Mutating an antibody Fv against an ABM domain-containing protein

The target is an ABM domain-containing protein from the Bacteroidota/Chlorobiota group.

Target sequence: MSIEYIRFKIGEEHQFNFVQAIREACKIIAAYPECLNYEIIQCEEDTTLFVWRIAWTSTDAHLNGFRKDKIFEPFYQLMQPFISFIQEMNHYNKIV

Starting Fv, with heavy (HC) and light (LC) chains each numbered sequentially: VH: EVQLQQSGAELVKPGASVKLSCKASGYRITDAPTYWVKQRPGQGPEWIGEIHALVDFAKFNEKFKSKATLTVDKSSSTAYIQLSSLTSEDSAVYYCSSNVSTTTPIDGMAYWGQGTTLTVSS VL: DVVMTQTPKFLLVSAGDRVTITCKASQSVGTKLAWYQQKPGQSPKLLIYYASNRYTGVPDRFTGSGYGTDFTFTISAVQAEDLAVYFCQQSYSSTLTFGGGTKLEIK

Backbone model:
Amino acid sequence: MSIEYIRFKIGEEHQFNFVQAIREACKIIAAYPECLNYEIIQCEEDTTLFVWRIAWTSTDAHLNGFRKDKIFEPFYQLMQPFISFIQEMNHYNKIV
Amino acid sequence: EVQLQQSGAELVKPGASVKLSCKASGYRITDAPTYWVKQRPGQGPEWIGEIHALVDFAKFNEKFKSKATLTVDKSSSTAYIQLSSLTSEDSAVYYCSSNVSTTTPIDGMAYWGQGTTLTVSS
Amino acid sequence: DVVMTQTPKFLLVSAGDRVTITCKASQSVGTKLAWYQQKPGQSPKLLIYYASNRYTGVPDRFTGSGYGTDFTFTISAVQAEDLAVYFCQQSYSSTLTFGGGTKLEIK
């Protein structure tokens, strides 16, 4: 199991459009068999910061499966305007 | 300051291939997609496709899928378009562009290169 | 593909005139529509994004409106420097498409 963490910084005036795009993008990954679960959370101390946590069966299933599947194109289309606001995007092993 | 600097004009023969470059400065080329646009005189622009180096993804207008190959060299901050099996219909100005921004998510092409004129002639 | 039908193709006006250009989309694009200006010998310049938002540094005389399939671009008082071709472009579809352009000339 591989945990993807995507950290965004989104100005308050853009958050409505960001959350709407995330909602639609989540429908896409929820339909993909190798996506185990997901959540998106907002920082309480700085409301411009968000983390999208996505659990994949493996890093390979994400990068060589989902990202190469035809279903990725509509996901990319939804998220592309926000990619430049990513501060971190990494895969993590669950230790505990 | 964001700038996109394109390679110089090309004169090529039918059937050849050509590779055009687009150097990004003032931002990291991984921050935003690089779009490629074809424009013939007196006509509206045509979107060829785009490449986003952060997510290693390229998508194409179906019309250009077998004509164009898009790549990025991250170390030189340079995007490339390779056009194959050239015909006179490929004669046009080719632009690169981007929607890079640090404050406002936009999906319009905010920054444009100066264009590269490609002439395909016998 | 979403076909963008832009009208008129050509306008000849006097300085100070109000100019209206329309784009019709073959299917709804929501608000994902941009307007560009291309002056002779130059690359395009973004004027309007998301149908109605002026890009940074764009004068107030340039406005956009519309939703879905019908979009309007207006220059409230044309200046000589506005001589250009104007294009709409949708970004809703996975294939981005442009209008055919409107050539604006000032007499």

Every structure and binding effect here is computed, not measured, and comes from a model that predicts complexes and rates their interfaces.

Step 1. What happens with HC V55->L/F57->Y, where the valine rests against target R67 and Y76 and the phenylalanine against target F72, E73 and Y76?

Prediction: The variant is expected to be a stronger binder and becomes the working design. HC L55 keeps target Y76 and trades R67 for I83, while HC Y57 stays on target F72 and Y76. The longer leucine may reach the nonpolar helix surface more easily, though either mutation could be responsible.

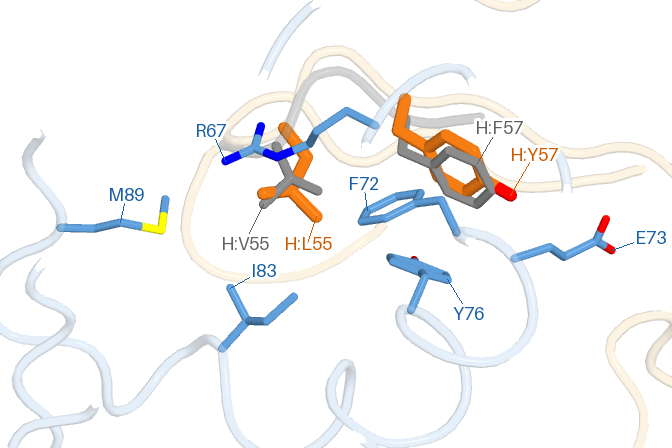
HC V55->L/F57->Y near target R67, F72, E73, Y76, I83 and M89, with old side chains gray, new ones orange and target residues blue. Dashes in these pictures mark polar contacts in a single prediction; the text counts only contacts that most of the models share.

Step 2. HC E50 lies against target Y76 and hydrogen-bonds to it, while HC T102 only grazes target F85. What does HC E50->S/T102->Q do?

Prediction: The pair ranks lower and is dropped. HC Q102 remains marginal, and HC S50 makes no lasting contact with the target. Serine is probably too short to reach the tyrosine, although that change is not tested alone.

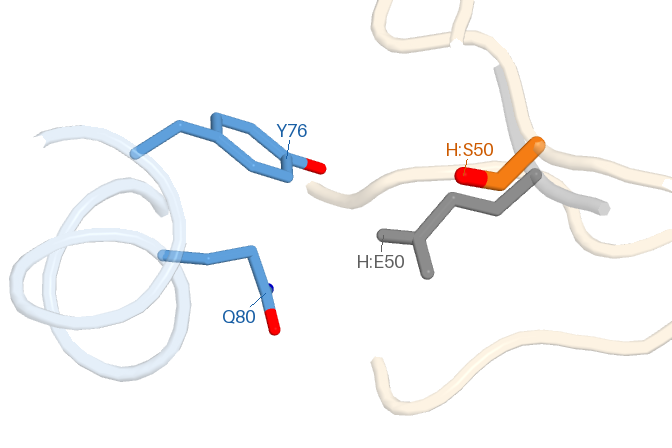
HC E50->S beside target Y76 and Q80.

Step 3. How does HC V100->F/T102->R fare in CDR-H3, where the valine has no consistent target partner and the threonine just brushes target F85?

Prediction: The variant is more likely to bind, by the model, and both mutations are kept. HC F100 has no consistent partner in this structure either, HC R102 still just brushes target F85, and a backbone hydrogen bond between HC S101 and target S84 disappears. These contacts do not explain the gain.

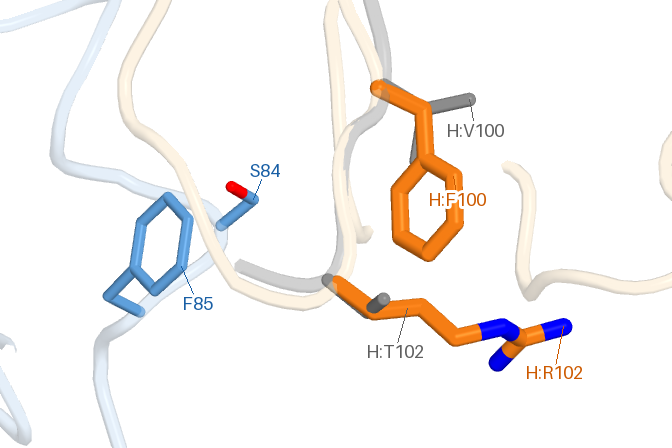
HC V100->F/T102->R with target S84 and F85.

Step 4. HC L54 sits against target M89, and LC S94 against target E73. What follows from HC L54->P/LC S94->F?

Prediction: The combination is predicted to impair binding and is set aside. LC F94 still meets target E73, but HC P54 loses its hold on the target and HC L55 leaves target I83, while HC D31 gains a backbone hydrogen bond to target S84. Lost nonpolar packing is a plausible cause, and proline may also distort CDR-H2, but the LC mutation could share the blame.

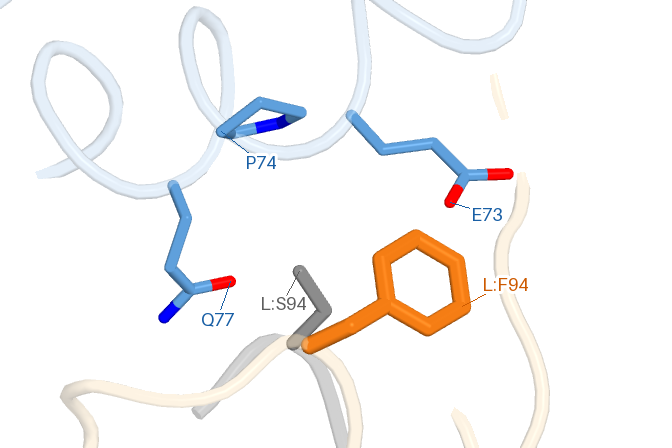
LC S94->F near target E73, P74 and Q77.

Step 5. What is the effect of HC D31->G, at a CDR-H1 aspartate that skims target I83 and S84?

Prediction: The ranking is essentially unchanged, so the working design keeps its aspartate. HC G31 forms a backbone hydrogen bond to target S84. Such a bond needs no side chain on the binder, and the carboxylate seems to contribute little at this stage.

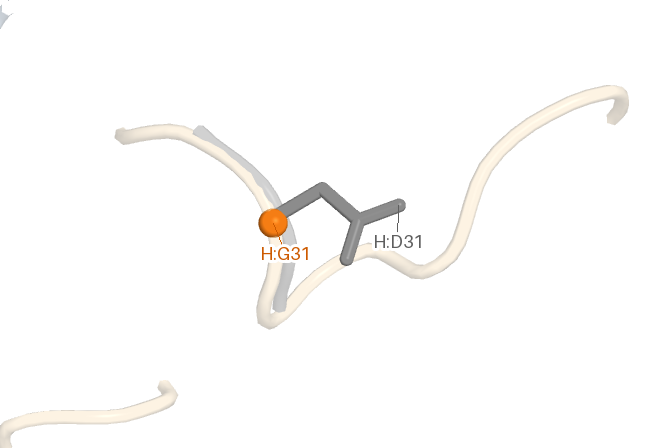
HC D31->G, with no target residue near enough to be drawn.

Step 6. With HC L54 touching target M89 and HC R102 at the fringe of target F85, what comes of HC L54->A/R102->N?

Prediction: This variant is inferior by the score, and neither mutation stays. HC A54 hardly reaches target M89, and HC N102 remains peripheral. Together with step 4, this suggests that the methionine favors a sizeable nonpolar partner, though losing the arginine may also matter.

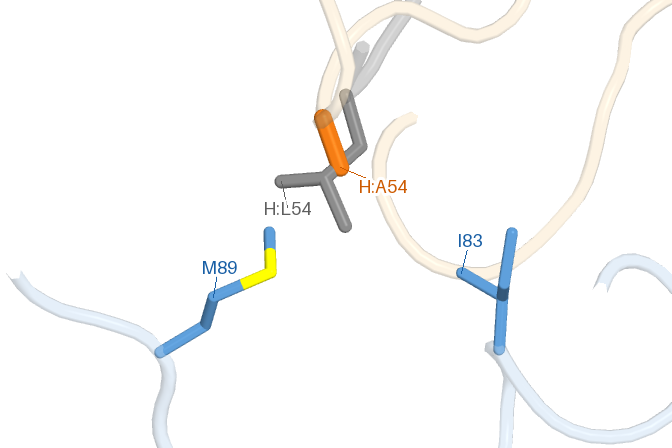
HC L54->A alongside target I83 and M89.

Step 7. HC H52 presses against target Y76 and I83. How does HC H52->A compare?

Prediction: It is expected to be a much stronger binder and becomes the working design. HC A52 touches only target Y76, but the contacts around it shift. HC D31 gains a backbone hydrogen bond to target S84, HC P33 reaches target I83, and HC L55 moves from target I83 to M89. The histidine ring probably acts as a spacer, and removing it lets CDR-H1 and CDR-H2 settle onto the target.

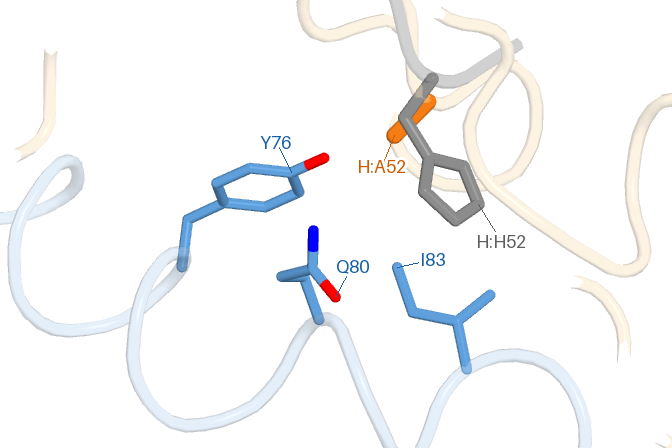
HC H52->A with target Y76, Q80 and I83.

Step 8. HC L54 now contacts target I86 as well as M89. What does HC L54->I change?

Prediction: The two rank about equally, and leucine stays. HC I54 meets the same target residues, so size and nonpolar character appear to count for more here than where the side chain branches.

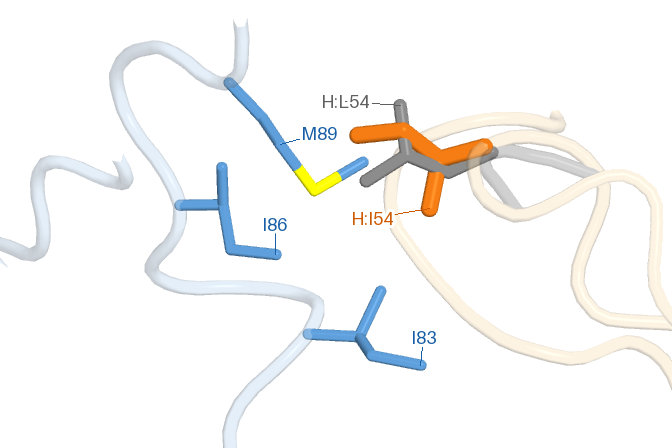
HC L54->I near target I83, I86 and M89.

Step 9. HC L55 lies against target R67, Y76 and M89, with a backbone hydrogen bond to R67, and LC S91 has a backbone hydrogen bond to target Q77. What about HC L55->F/LC S91->D?

Prediction: Expected binding is about the same, and the pair is not adopted. HC F55 keeps the leucine's contacts and adds target F72 and I83, while LC D91 loses the hydrogen bond and only skirts target Q77 and Q80. A gain and a loss may cancel, or neither may matter much.

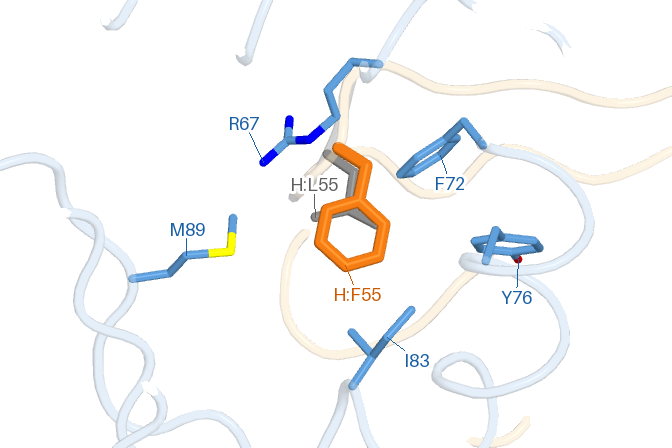
HC L55->F among target R67, F72, Y76, I83 and M89.

Step 10. HC A32 makes only glancing contact with target I83 and S84. Where does HC A32->V rank?

Prediction: It ranks far lower, so alanine remains. HC V32 now presses on target S84, which loses a backbone hydrogen bond with HC D31 and the contact it has by now acquired with HC F100. The branched side chain likely wedges into a tight space and displaces more useful interactions.

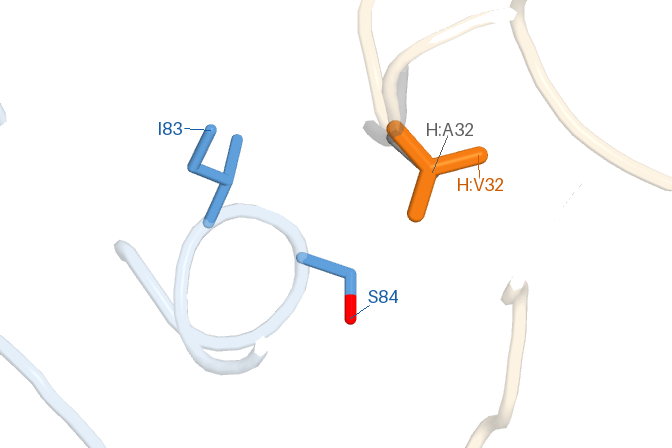
HC A32->V next to target I83 and S84.

Step 11. What results from HC D107->S/LC S93->N, where the aspartate lightly touches target Q80 and P81 and the serine now just reaches target Q77?

Prediction: The variant is comparable by the score and is not carried forward. Both replacements stay as loosely engaged as the originals, which suggests that these rim positions tolerate other small polar side chains.

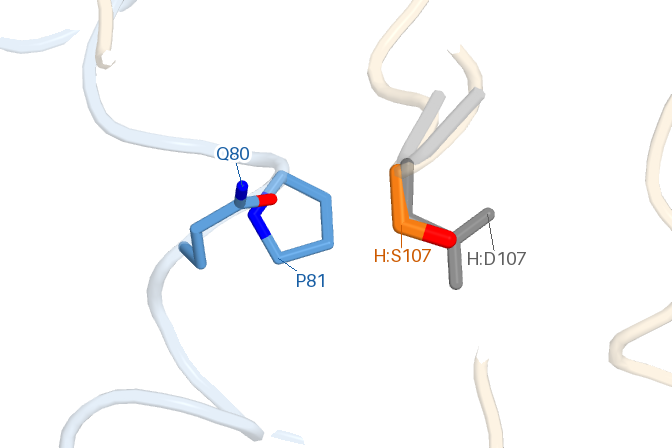
HC D107->S beside target Q80 and P81.

Step 12. HC P105 nestles among target H14, P81, F82 and F85, while HC D107 borders target Q80 and P81. How does HC P105->N/D107->P fare?

Prediction: It is far less likely to bind, by the model, and is discarded. HC N105 retains only target H14, and HC P107 has no stable contact. HC T104 also leaves target H14, and LC S91 loses its hydrogen bond to target Q77. A polar amide probably suits this largely aromatic patch less well than a proline ring, and the new proline may reshape CDR-H3 too.

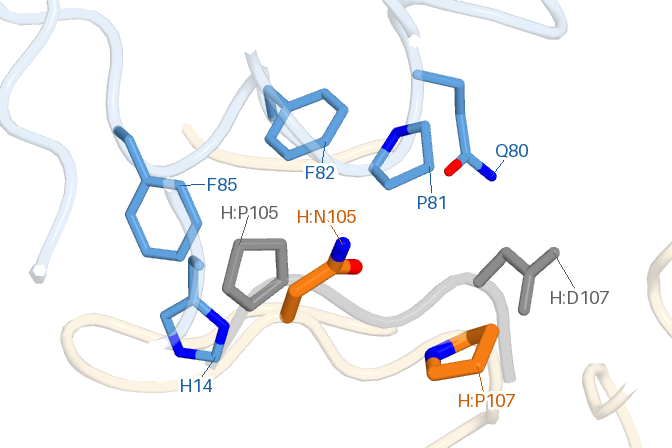
HC P105->N/D107->P with target H14, Q80, P81, F82 and F85.

Step 13. What does HC L55->I do, given that the leucine contacts target R67, Y76 and M89 and has a backbone hydrogen bond to R67?

Prediction: It ranks about level with the working design, which keeps leucine. HC I55 holds the same packing partners and adds target F72, but lacks the hydrogen bond. The site seems to accept large nonpolar side chains of several shapes.

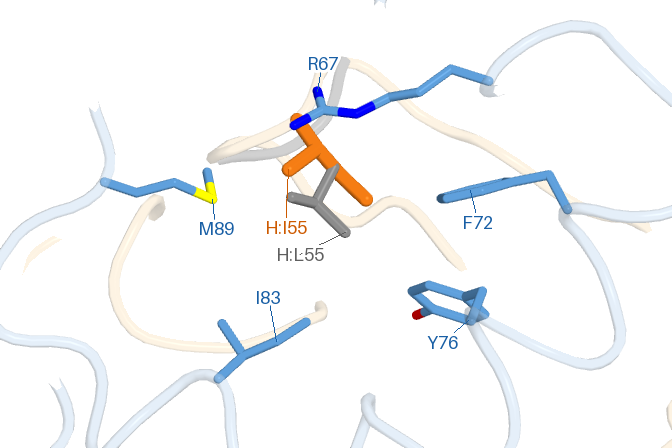
HC L55->I near target R67, F72, Y76, I83 and M89.

Step 14. HC Y57 rests on target F72 and Y76, and HC N99 hydrogen-bonds to target Q80. What follows from HC Y57->R/N99->T?

Prediction: The result is expected to be a weaker binder and is not kept. HC T99 still bonds to target Q80 and also packs against it. HC R57 retains target F72, but it and HC K59 both leave target Y76 and form salt bridges with target E73. Hydrogen bonds between HC Y35 and target Q80 and between HC L55 and target R67 vanish. The new charge pairs apparently fail to repay these losses, though the mutations' effects cannot be separated.

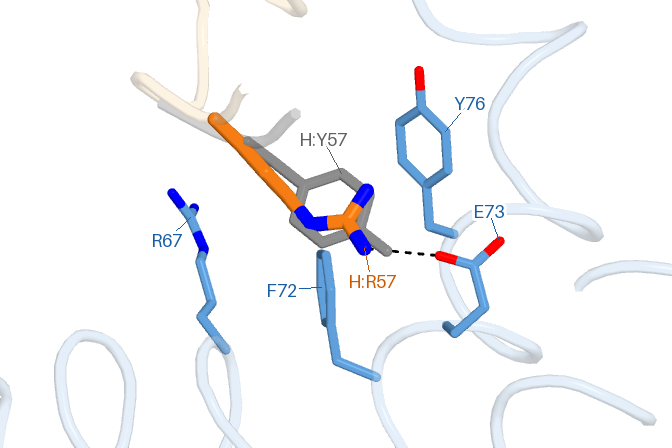
HC Y57->R with target R67, F72, E73 and Y76.

Step 15. HC A52 sits against target Y76. What happens with HC A52->Y?

Prediction: The mutation is predicted to impair binding greatly, and alanine stays. HC Y52 touches target Y76, Q80 and I83, yet HC D31 loses its backbone hydrogen bonding to target S84 and HC P33 leaves target I83. This undoes contacts gained in step 7, supporting the idea that a ring here holds CDR-H1 away from the target.

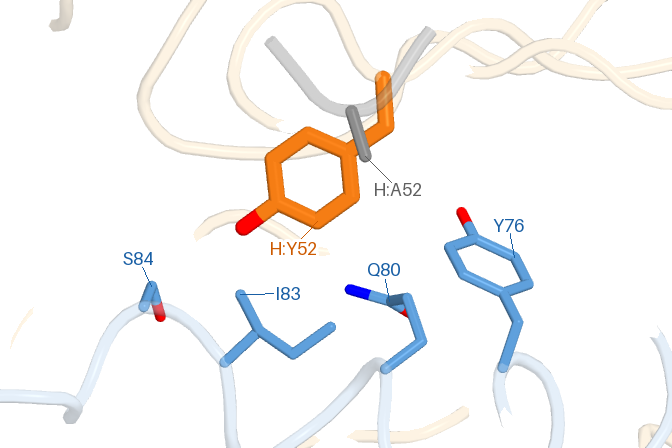
HC A52->Y beside target Y76, Q80, I83 and S84.

Step 16. HC A32 grazes target I83 and S84, and HC Y35 hydrogen-bonds to target Q80. How does HC A32->N/Y35->N compare?

Prediction: It is inferior by the score, leaving the working design unchanged. HC N35 makes no reliable contact, presumably being too short. HC N32 presses on target S84, and backbone hydrogen bonding is lost between HC D31 and target S84 and between HC T103 and target H14. Crowding like that inferred in step 10 may add to the loss of the tyrosine's bond.

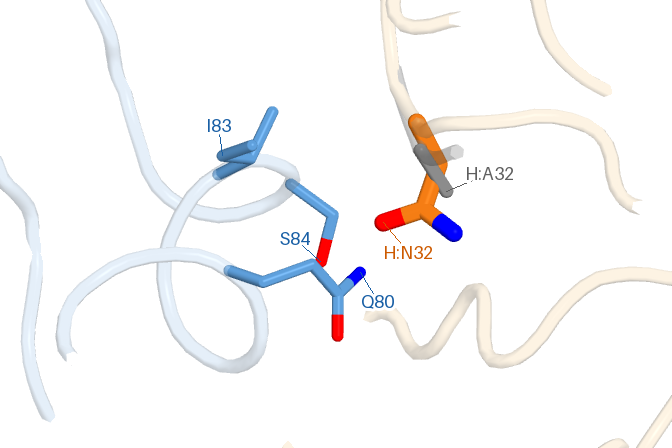
HC A32->N near target Q80, I83 and S84.

Step 17. What comes of HC P33->L/LC S91->T, where the proline contacts target Q80 and I83 and the serine has a backbone hydrogen bond to target Q77?

Prediction: Modelled binding hardly changes, and neither mutation is adopted. LC T91 preserves the backbone bond, and HC L33 keeps target Q80 while exchanging I83 for Y76. HC K59 gains a salt bridge with target E73 as HC Y35 loses its bond to target Q80. These exchanges may roughly balance.

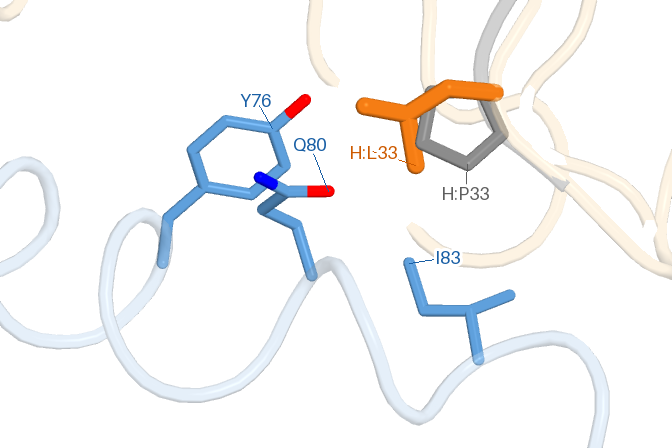
HC P33->L with target Y76, Q80 and I83.

Step 18. HC P33 lies against target Q80 and I83, and HC F100 against target S84. What is the effect of HC P33->H/F100->N?

Prediction: The pair ranks far lower and is dropped. HC H33 keeps the proline's partners and adds packing and a hydrogen bond with target Y76. However, HC N100 scarcely meets target S84, and HC N99 loses its hydrogen bond to target Q80. The histidine may crowd that glutamine, the missing phenyl ring may unsettle CDR-H3, or both.

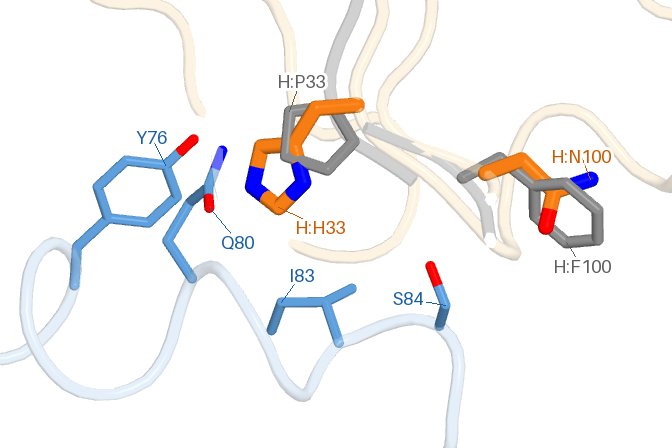
HC P33->H/F100->N near target Y76, Q80, I83 and S84.

Which design ranks highest overall? It is the working design from step 7, carrying HC H52->A/V55->L/F57->Y/V100->F/T102->R and an unchanged LC. It is expected to be a far stronger binder than the start, and its interface is predicted with confidence.

Final sequence: VH: EVQLQQSGAELVKPGASVKLSCKASGYRITDAPTYWVKQRPGQGPEWIGEIAALLDYAKFNEKFKSKATLTVDKSSSTAYIQLSSLTSEDSAVYYCSSNFSRTTPIDGMAYWGQGTTLTVSS VL: DVVMTQTPKFLLVSAGDRVTITCKASQSVGTKLAWYQQKPGQSPKLLIYYASNRYTGVPDRFTGSGYGTDFTFTISAVQAEDLAVYFCQQSYSSTLTFGGGTKLEIK

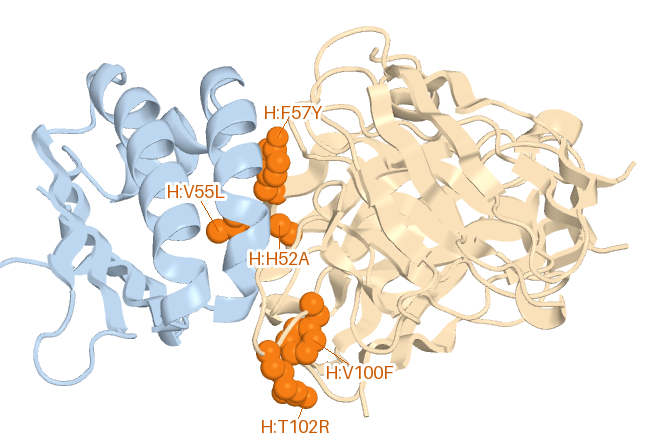
The whole final complex, with the target pale blue, the binder pale orange and side chains that differ from the start as orange spheres.

What does this target want from a binder? The predictions favor nonpolar cover from CDR-H2: leucine or isoleucine at HC 54 for target I86 and M89, a large hydrophobic residue at HC 55 for target R67, Y76 and M89, and an aromatic ring at HC 57 for target F72 and Y76. In CDR-H3 they favor HC P105 among target H14, P81, F82 and F85, along with the pairing of HC F100 and R102. They also favor keeping the hydrogen bonds of HC E50 with target Y76 and of HC Y35 and N99 with target Q80. Many of these preferences rest on paired mutations and remain tentative.

The clearest predicted preference, isolated by single mutations, is for alanine at HC 32 and HC 52, apparently so that the HC D31 backbone can reach target S84. By the model, the things to avoid are bulk at those two positions, even when it adds direct contacts, and giving up nonpolar packing for short, polar or charged side chains.